Designing a minibinder for 6-phosphogluconolactonase

Target sequence: MAVQVFPTEEAVADGLAKYTSDLSKKFSDRRGAFTVVLSGGYLIHSIRKLLEPPFVDEVDWEKWHVFWVDERVVPKTHSDSNYKLAYDGFLSKVPIPPNHIYAINDSLSAEGAADDYEDCLKQLVKSGVLEVSAATGFPRFDLMLLGMGPDGHLASLFPKHHLLSEKERWVTFIKDSPKPPPVRITFTFL

Starting binder sequence: MAILPIENMDTGTRVIFVAYPLSKKEIKELFSIVVDYLMEKARERGNKEQLAYLKKIAKEVDKIDN

Predicted starting complex, target first:
């Protein structure tokens, strides 16, 4: 599949819903699980068509396992929480089992939350929900949906090569993010 | 707006980058940064298949504002 430039946001939403639904069916049928990583921001609005026919009826929501590529270390009820954004706009509206939604532990320090999230991922490798790449030593997900914008949080992360050069840790923390809120956890890999 | 779907052959993860309301020039710049970074990683790991794939993607990104 090649780069696609769309004239409208509506066309992007249509394309994302189709692509996501097709992959969800493929991996649900093949493995009994579909593992998807979300980002914050406008991305949640961009996947809204999954909530509508035909996609809402075609997706096997019981097979979804949901993760975040990064998260603000704030209570999950806070307006800055990527979990809260996704819950309000998407997760609350479809029957994904709550124990398949892997949010941060918001009662821990930044370092504790990163360690806890990494432990969660390692448990999911042990249980067979996730696999680890022999080539990289990092987990494999079925799909990552990463939003980018003019001041996009994720786009600024790529110039910071030192975070993405980590070879042992899967999840790390940042206390001085240039955009508020400053304290976050993040995957170290793509 | 644009979508850049990439298969990471090192992990088997499919990554979709979604660029929000930006000019074609800005989308080209952001997607070029992402592709260049991934090519660097493929080079470091000696993954020639991944590198060849990403070079094809880079050519498509280069055409965005034509």
């Amino acid at each position: 599949m090649a780069v696609q430039v769309f004239p409208t946001e509506e066309a992007v939403a249509d394309g994302l819903a189709k692509y996501t639904s097709d992959l969800s069916k493929k991996f649900s049928d093949r493995r009994g699980a579909f593992t998807v990583v979300l980002s914050g921001g406008y991305l949640i609005h961009s996947i809204r068509k999954l909530l509508e026919p035909p996609f809402v009826d075609e997706v096997d929501w019981e097979k979804w396992h949901v993760f975040w590529v990064d998260e603000r270390v704030v209570p999950k009820t806070h307006s800055d929480s990527n979990y809260k954004l996704a819950y309000d706009g998407f997760l609350s509206k479809v029957p994904i089992p709550p124990n398949h939604i892997y949010a941060i532990n918001d009662s821990l320090s930044a370092e504790g939350a990163a360690d806890d999230y990494e432990d969660c991922l390692k448990q999911l490798v042990k249980s067979g929900v996730l696999e680890v790449s022999a080539a990289t030593g990092f987990p494999r997900f079925d799909l990552m949906l990463l939003g980018m914008g003019p001041d996009g949080h994720l786009a600024s992360l790529f110039p910071k090569h030192h975070l993405l050069s980590e070879k042992e840790r899967w999840v790390t923390f940042i206390k001085d993010s240039p955009k508020p809120p400053p304290v976050r956890i993040t995957f170290t890999f793509l | 707006m644009a979508i850049l779907p990439i298969e990471n052959m090192d992990t088997g993860t499919r990554v979709i980058f979604v660029a929000y309301p930006l000019s074609k020039k800005e989308i080209k710049e952001l997607f070029s940064i992402v592709v260049d970074y991934l090519m660097e990683k493929a080079r470091e790991r000696g993954n020639k298949e991944q590198l060849a794939y990403l070079k094809k993607i880079a050519k498509e990104v280069d055409k965005i504002d034509n």

All structures and binding outcomes here are computed predictions, not measurements.

1. Does the I3R/F31I variant gain or lose affinity relative to the starting design, our first reference? It is predicted to lose a great deal. In the binder's first strand, Arg3 adds a hydrogen bond to target Gln4 but loses isoleucine's contact with Val12. In the first helix, Ile31 keeps target Met148 but no longer reaches Val3. A charge among nonpolar residues could be costly, as could the missing ring.

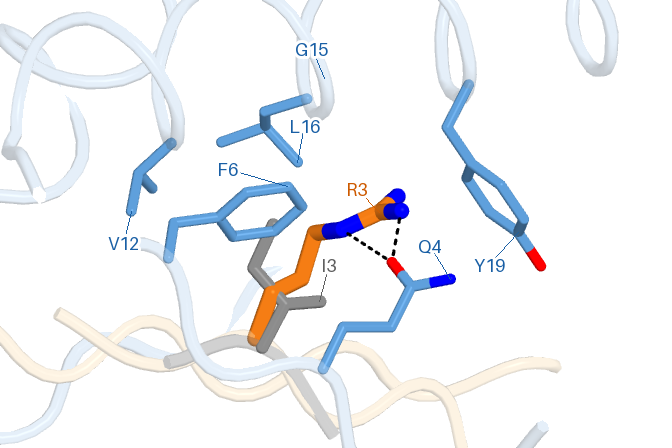
I3R beside target Gln4, Phe6, Val12 and Leu16, with the old side chain gray, the new one orange and target residues blue. In every panel, a dashed line is a polar contact in that particular model; the text follows the consensus of the predictions, so the two can differ.

2. What consequence does I6F/I16V have for binding? Predicted binding becomes stronger, and this variant is now the reference. Binder position 6 makes no lasting target contact with either side chain. In the second strand, Val16 keeps the backbone hydrogen bonds to target Met144 and Leu146 and still rests against Tyr19 and Leu145, but gives up Leu16 and Leu143. These contacts do not explain the gain, and neither substitution can be credited alone.

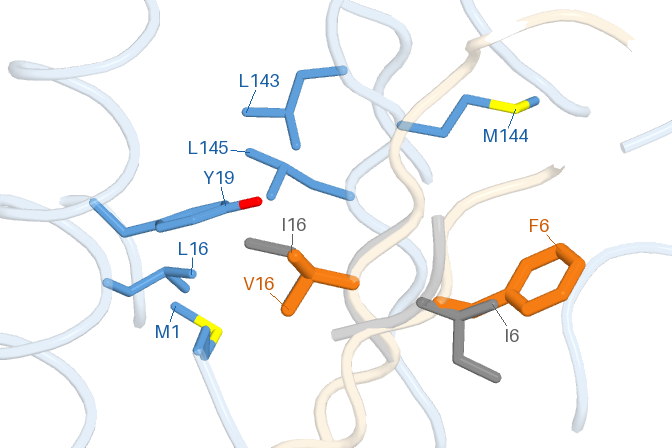
I6F/I16V, with target Leu16, Tyr19, Leu143, Met144 and Leu145.

3. Which binds more strongly, A2M/F17H or the reference? The reference does, by a wide predicted margin. Binder Met2 adds target Val3 to alanine's contact with Val5. In the second strand, Phe17 lies against target Leu146, Met148 and Phe158, whereas His17 meets Leu146 and Leu154. The more polar ring may suit this oily patch poorly, though A2M could contribute.

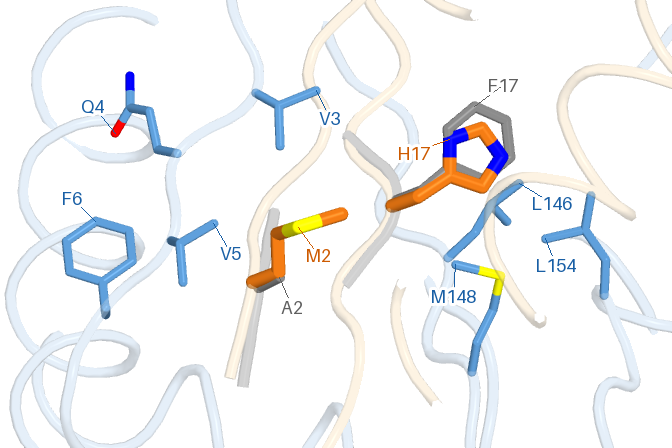
A2M/F17H, with target Val3, Val5, Leu146, Met148 and Leu154.

4. Would you expect L30M/I64R to destabilise the complex? Yes, it is likely destabilised severely. In the binder's first helix, Met30 presses against target Met148 and Gly149, which leucine only grazes. In the second helix, Ile64 rests on target Val5, while Arg64 moves to Val3 and hydrogen-bonds to its backbone. The added contacts bring no net benefit, perhaps because a charge now sits beside the valines.

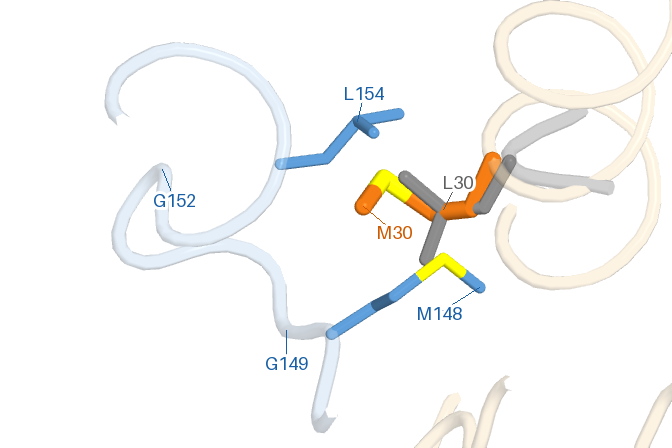
L30M, with target Met148, Gly149, Gly152 and Leu154.

5. Does the F17Q variant gain or lose affinity? It loses predicted affinity. Binder Gln17 still touches target Leu146 and Met148 but lacks phenylalanine's contact with Phe158. As with histidine, a polar side chain replaces a hydrophobic ring. Since this substitution comes alone, it is better evidence that the patch prefers a nonpolar partner.

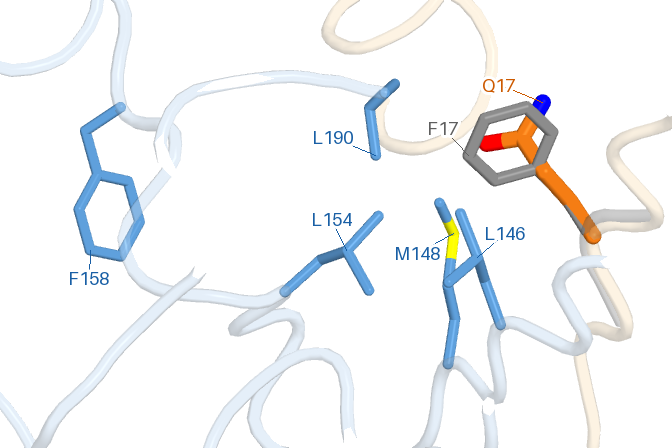
F17Q, with target Leu146, Met148, Leu154, Phe158 and Leu190.

6. What does V18L/Y37L do to binding? Binding is predicted to weaken. In the binder's second strand, Leu18 retains the backbone pairing and the contact with target Leu16, and adds Leu43. In the first helix, Tyr37 covers target Phe158 and Leu164, whereas Leu37 leaves Leu164 for Leu157 and Pro159, keeping Phe158. Leucine may cover this surface less well than a broad ring, but this trial cannot separate the substitutions.

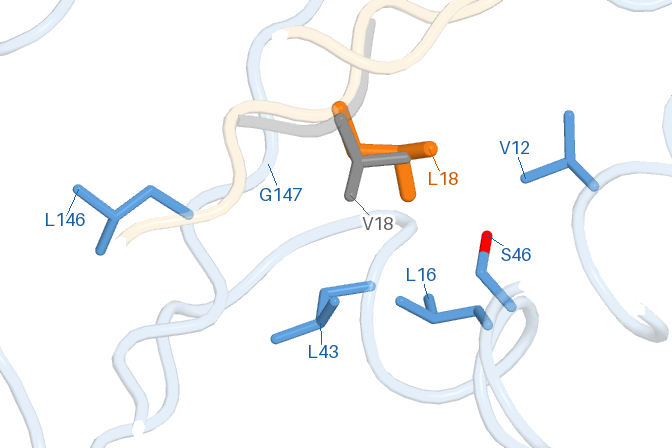
V18L, with target Val12, Leu16, Leu43 and Leu146.

7. How does P5F rank against the reference? The variant appears stronger in the prediction and becomes the reference. Pro5, in the binder's first strand, touches target Met1, Ala2 and Val3 but has no backbone NH to donate. Phe5 forms backbone hydrogen bonding with target Ala2 and lies against Gln4 and Tyr19. Extended strand pairing and the new aromatic contact plausibly both help.

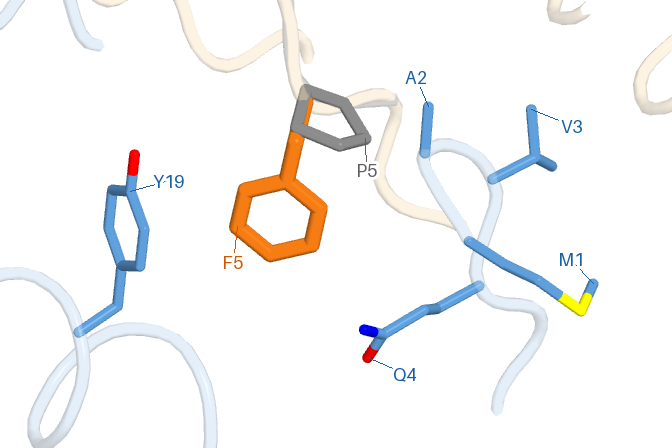
P5F, with target Met1, Ala2, Val3, Gln4 and Tyr19.

8. Would you expect T13R/R14K to make the complex less stable? Yes, it is likely much less stable. In the binder's second strand, Thr13 hydrogen-bonds to the backbone of target Phe141, while Arg13 bonds to that of Leu190 instead. Neighbouring Gly12 also loses its bond to target Arg140. Binder Lys14 keeps its contacts with target Leu23 and Met144 and is no longer close to the like charges of Lys26 and Arg140. Disruption at the start of the strand may outweigh that relief.

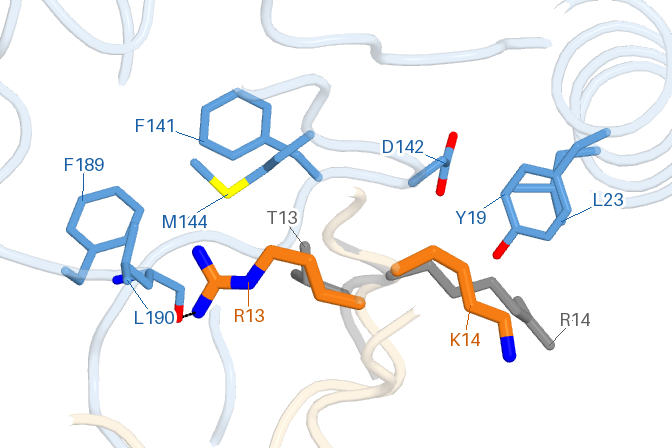
T13R/R14K, with target Leu23, Phe141, Met144, Phe189 and Leu190.

9. Does the L30V/F31Q variant gain or lose affinity? Its predicted affinity falls sharply. In the reference, both of these binder helix positions touch target Met148. Val30 still does, but Gln31 only brushes target Val3. Losing the ring's hydrophobic cover is a plausible cause, although Phe31, here as in trial 1, is not changed alone.

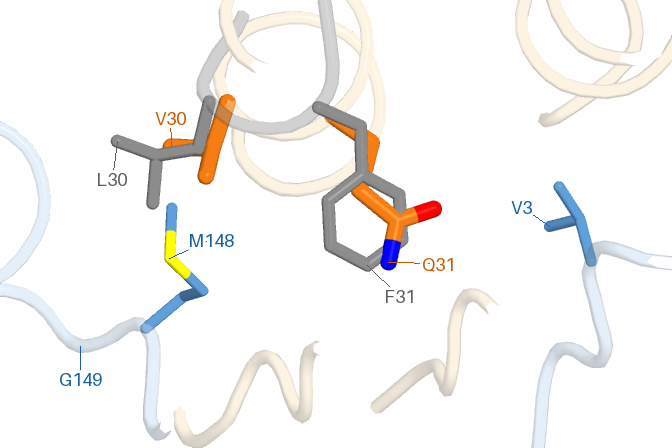
L30V/F31Q, with target Val3, Met148 and Gly149.

10. What consequence does D10Y have for binding? Predicted binding is essentially unchanged, so the reference stays. In the loop between the binder's strands, Asp10 touches target Thr136 and bonds through its backbone to Ser133. Tyr10 keeps these, adds a backbone hydrogen bond to Thr136 and reaches Phe138. Extra contact at this loop seems to buy little.

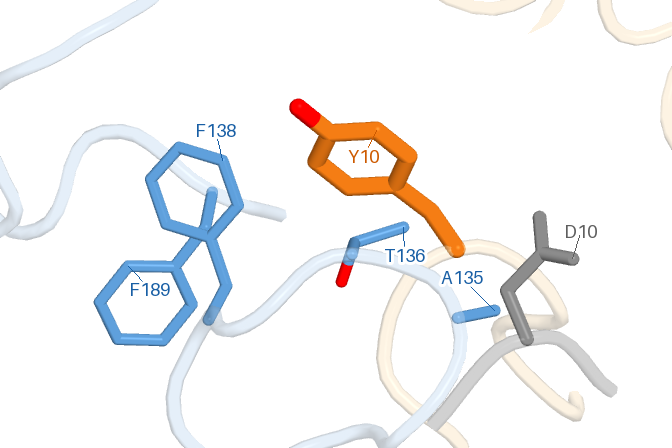
D10Y, with target Ala135, Thr136, Phe138 and Phe189.

11. Which binds more strongly, V18I or the reference? Neither; they look equivalent in the prediction, and the reference stays. Like valine, binder Ile18 rests on target Leu16 and pairs with the backbone of Leu146 and Met148. Both side chains are branched, nonpolar and well suited to a strand, which probably makes them interchangeable.

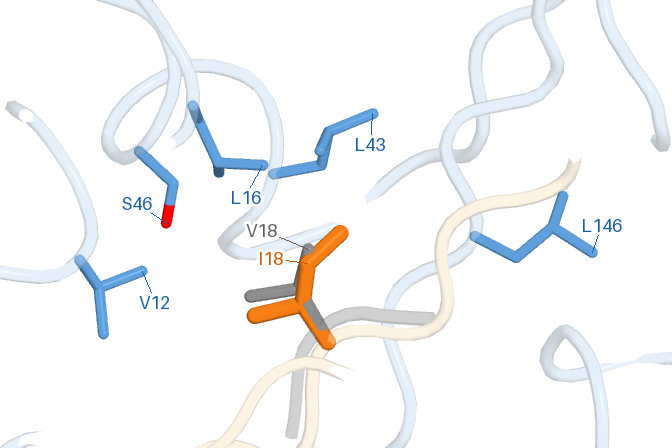
V18I, with target Val12, Leu16, Leu43 and Leu146.

12. Would you expect I3A to destabilise the complex? No, stability likely stays about the same, and the reference is retained. Binder Ala3 gives up isoleucine's contacts with target Phe6, Val12 and Leu16 but preserves the backbone pairing with Gln4. That side-chain packing therefore seems dispensable, despite its good chemical match.

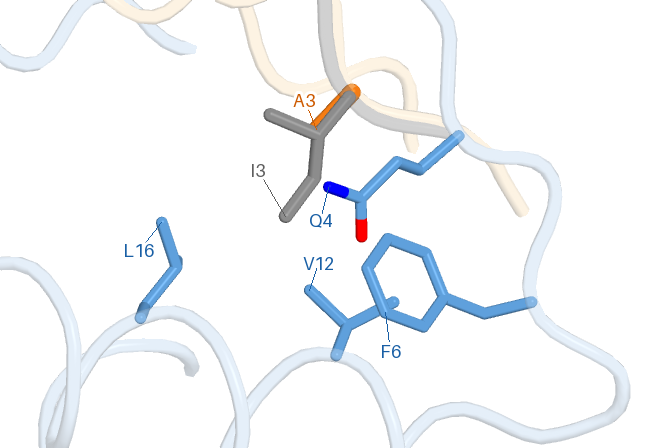
I3A, with target Gln4, Phe6, Val12 and Leu16.

13. Does the I3R variant gain or lose affinity? It is predicted to lose affinity. Binder Arg3 keeps the strand pairing, loses target Leu16, and adds hydrogen bonds to Gln4 and the Gly15 backbone. Elsewhere, binder Asn8 and Thr11 lose their bonds to target Leu190 and Arg140. Since alanine is tolerated, the likelier problem is a bulky, charged group beside target Phe6 and Val12, rather than lost packing.

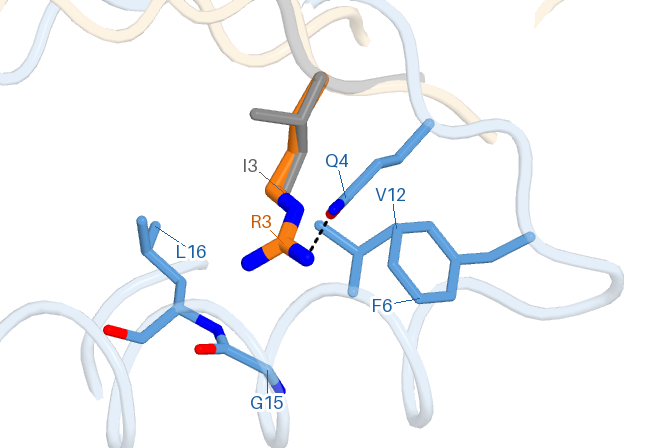
I3R, with target Gln4, Phe6, Val12, Gly15 and Leu16.

14. What does V18L do to binding? It makes little predicted difference, so the reference stands. Binder Leu18 trades target Leu16 for Leu43 while keeping its backbone pairing, and binder Val16 picks up the contact with Leu16. This tolerance points to Y37L as the liability in trial 6, though that trial uses an earlier reference.

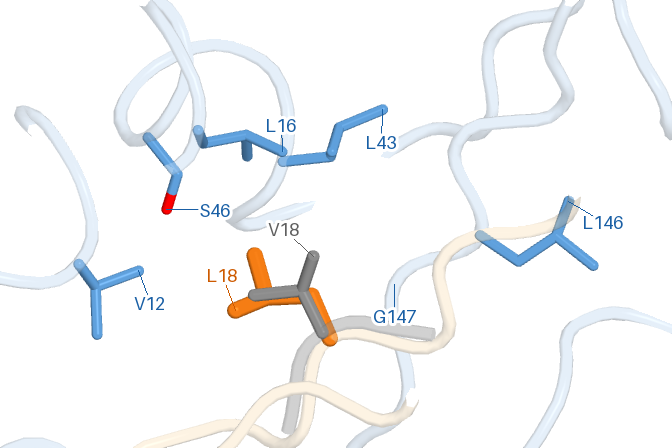
V18L, with target Val12, Leu16, Leu43 and Leu146.

15. How does L4Y rank against the reference? The reference is predicted to bind far more strongly. In the binder's first strand, Leu4 touches target Ala2, whereas Tyr4 touches Val3. Farther along, binder Asn8 loses its bond to target Leu190 and Thr11 leaves Ser133. The larger ring may shift the strand and loop, but the local contacts hardly explain so large a loss.

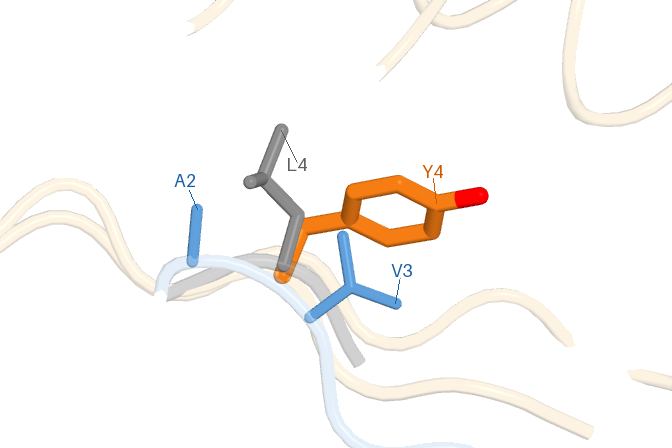
L4Y, with target Ala2 and Val3.

16. Would you expect I3Q/V15E to destabilise the complex? Yes, it is likely destabilised greatly. Binder Gln3 keeps its strand pairing, loses target Leu16 and hydrogen-bonds to the Val12 backbone. In the second strand, Val15 lies against target Met144 and Leu146, while Glu15 keeps only Met144. A carboxylate on this hydrophobic surface is probably costly, though Gln3 may share the blame.

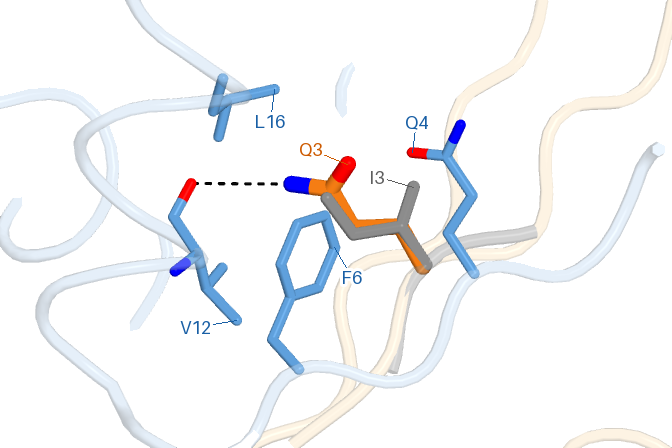
I3Q, with target Gln4, Phe6, Val12 and Leu16.

The best design overall is the reference from trial 7. It carries P5F/I6F/I16V and is predicted to bind more strongly than the starting design, with a confidently modelled interface.

Final binder sequence: MAILFFENMDTGTRVVFVAYPLSKKEIKELFSIVVDYLMEKARERGNKEQLAYLKKIAKEVDKIDN

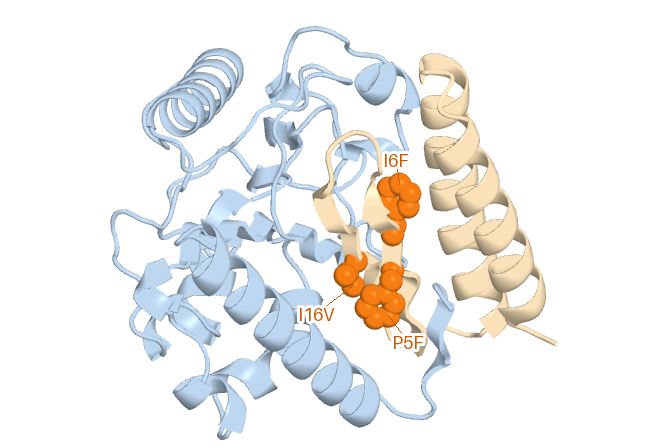
The final complex, with the target pale blue, the binder pale orange and the P5F/I6F/I16V side chains as orange spheres.

For this target, the predictions favor a binder built on strand pairing. Binder positions 1, 3 and 5 pair with target Phe6, Gln4 and Ala2, while positions 14, 16, 18 and 20 pair with target Met144, Leu146 and Met148. Phenylalanine is preferred to proline at position 5, offering a backbone NH and a ring for target Tyr19.

Around these strands, the predictions favor hydrophobic side chains. The clearest case is binder Phe17, against target Leu146 and Met148. Paired substitutions give less certain support for keeping binder Val15 on target Met144 and Leu146, Phe31 on Met148, Tyr37 on Phe158 and Leu164, and Ile64 on Val5, along with the small, polar Thr13 beside target Phe141. Binder Phe6 and Val16 are supported only as a pair. There is latitude at binder position 18 (valine, isoleucine or leucine), position 3 (isoleucine or alanine) and position 10 (aspartate or tyrosine).

The predictions argue against arginine at binder position 3, tyrosine at 4 and polar residues at 17, and more tentatively against charges at 13, 15 and 64. They favor intact backbone pairing and nonpolar cover over extra side-chain hydrogen bonds that bring a charge onto the target's hydrophobic surface.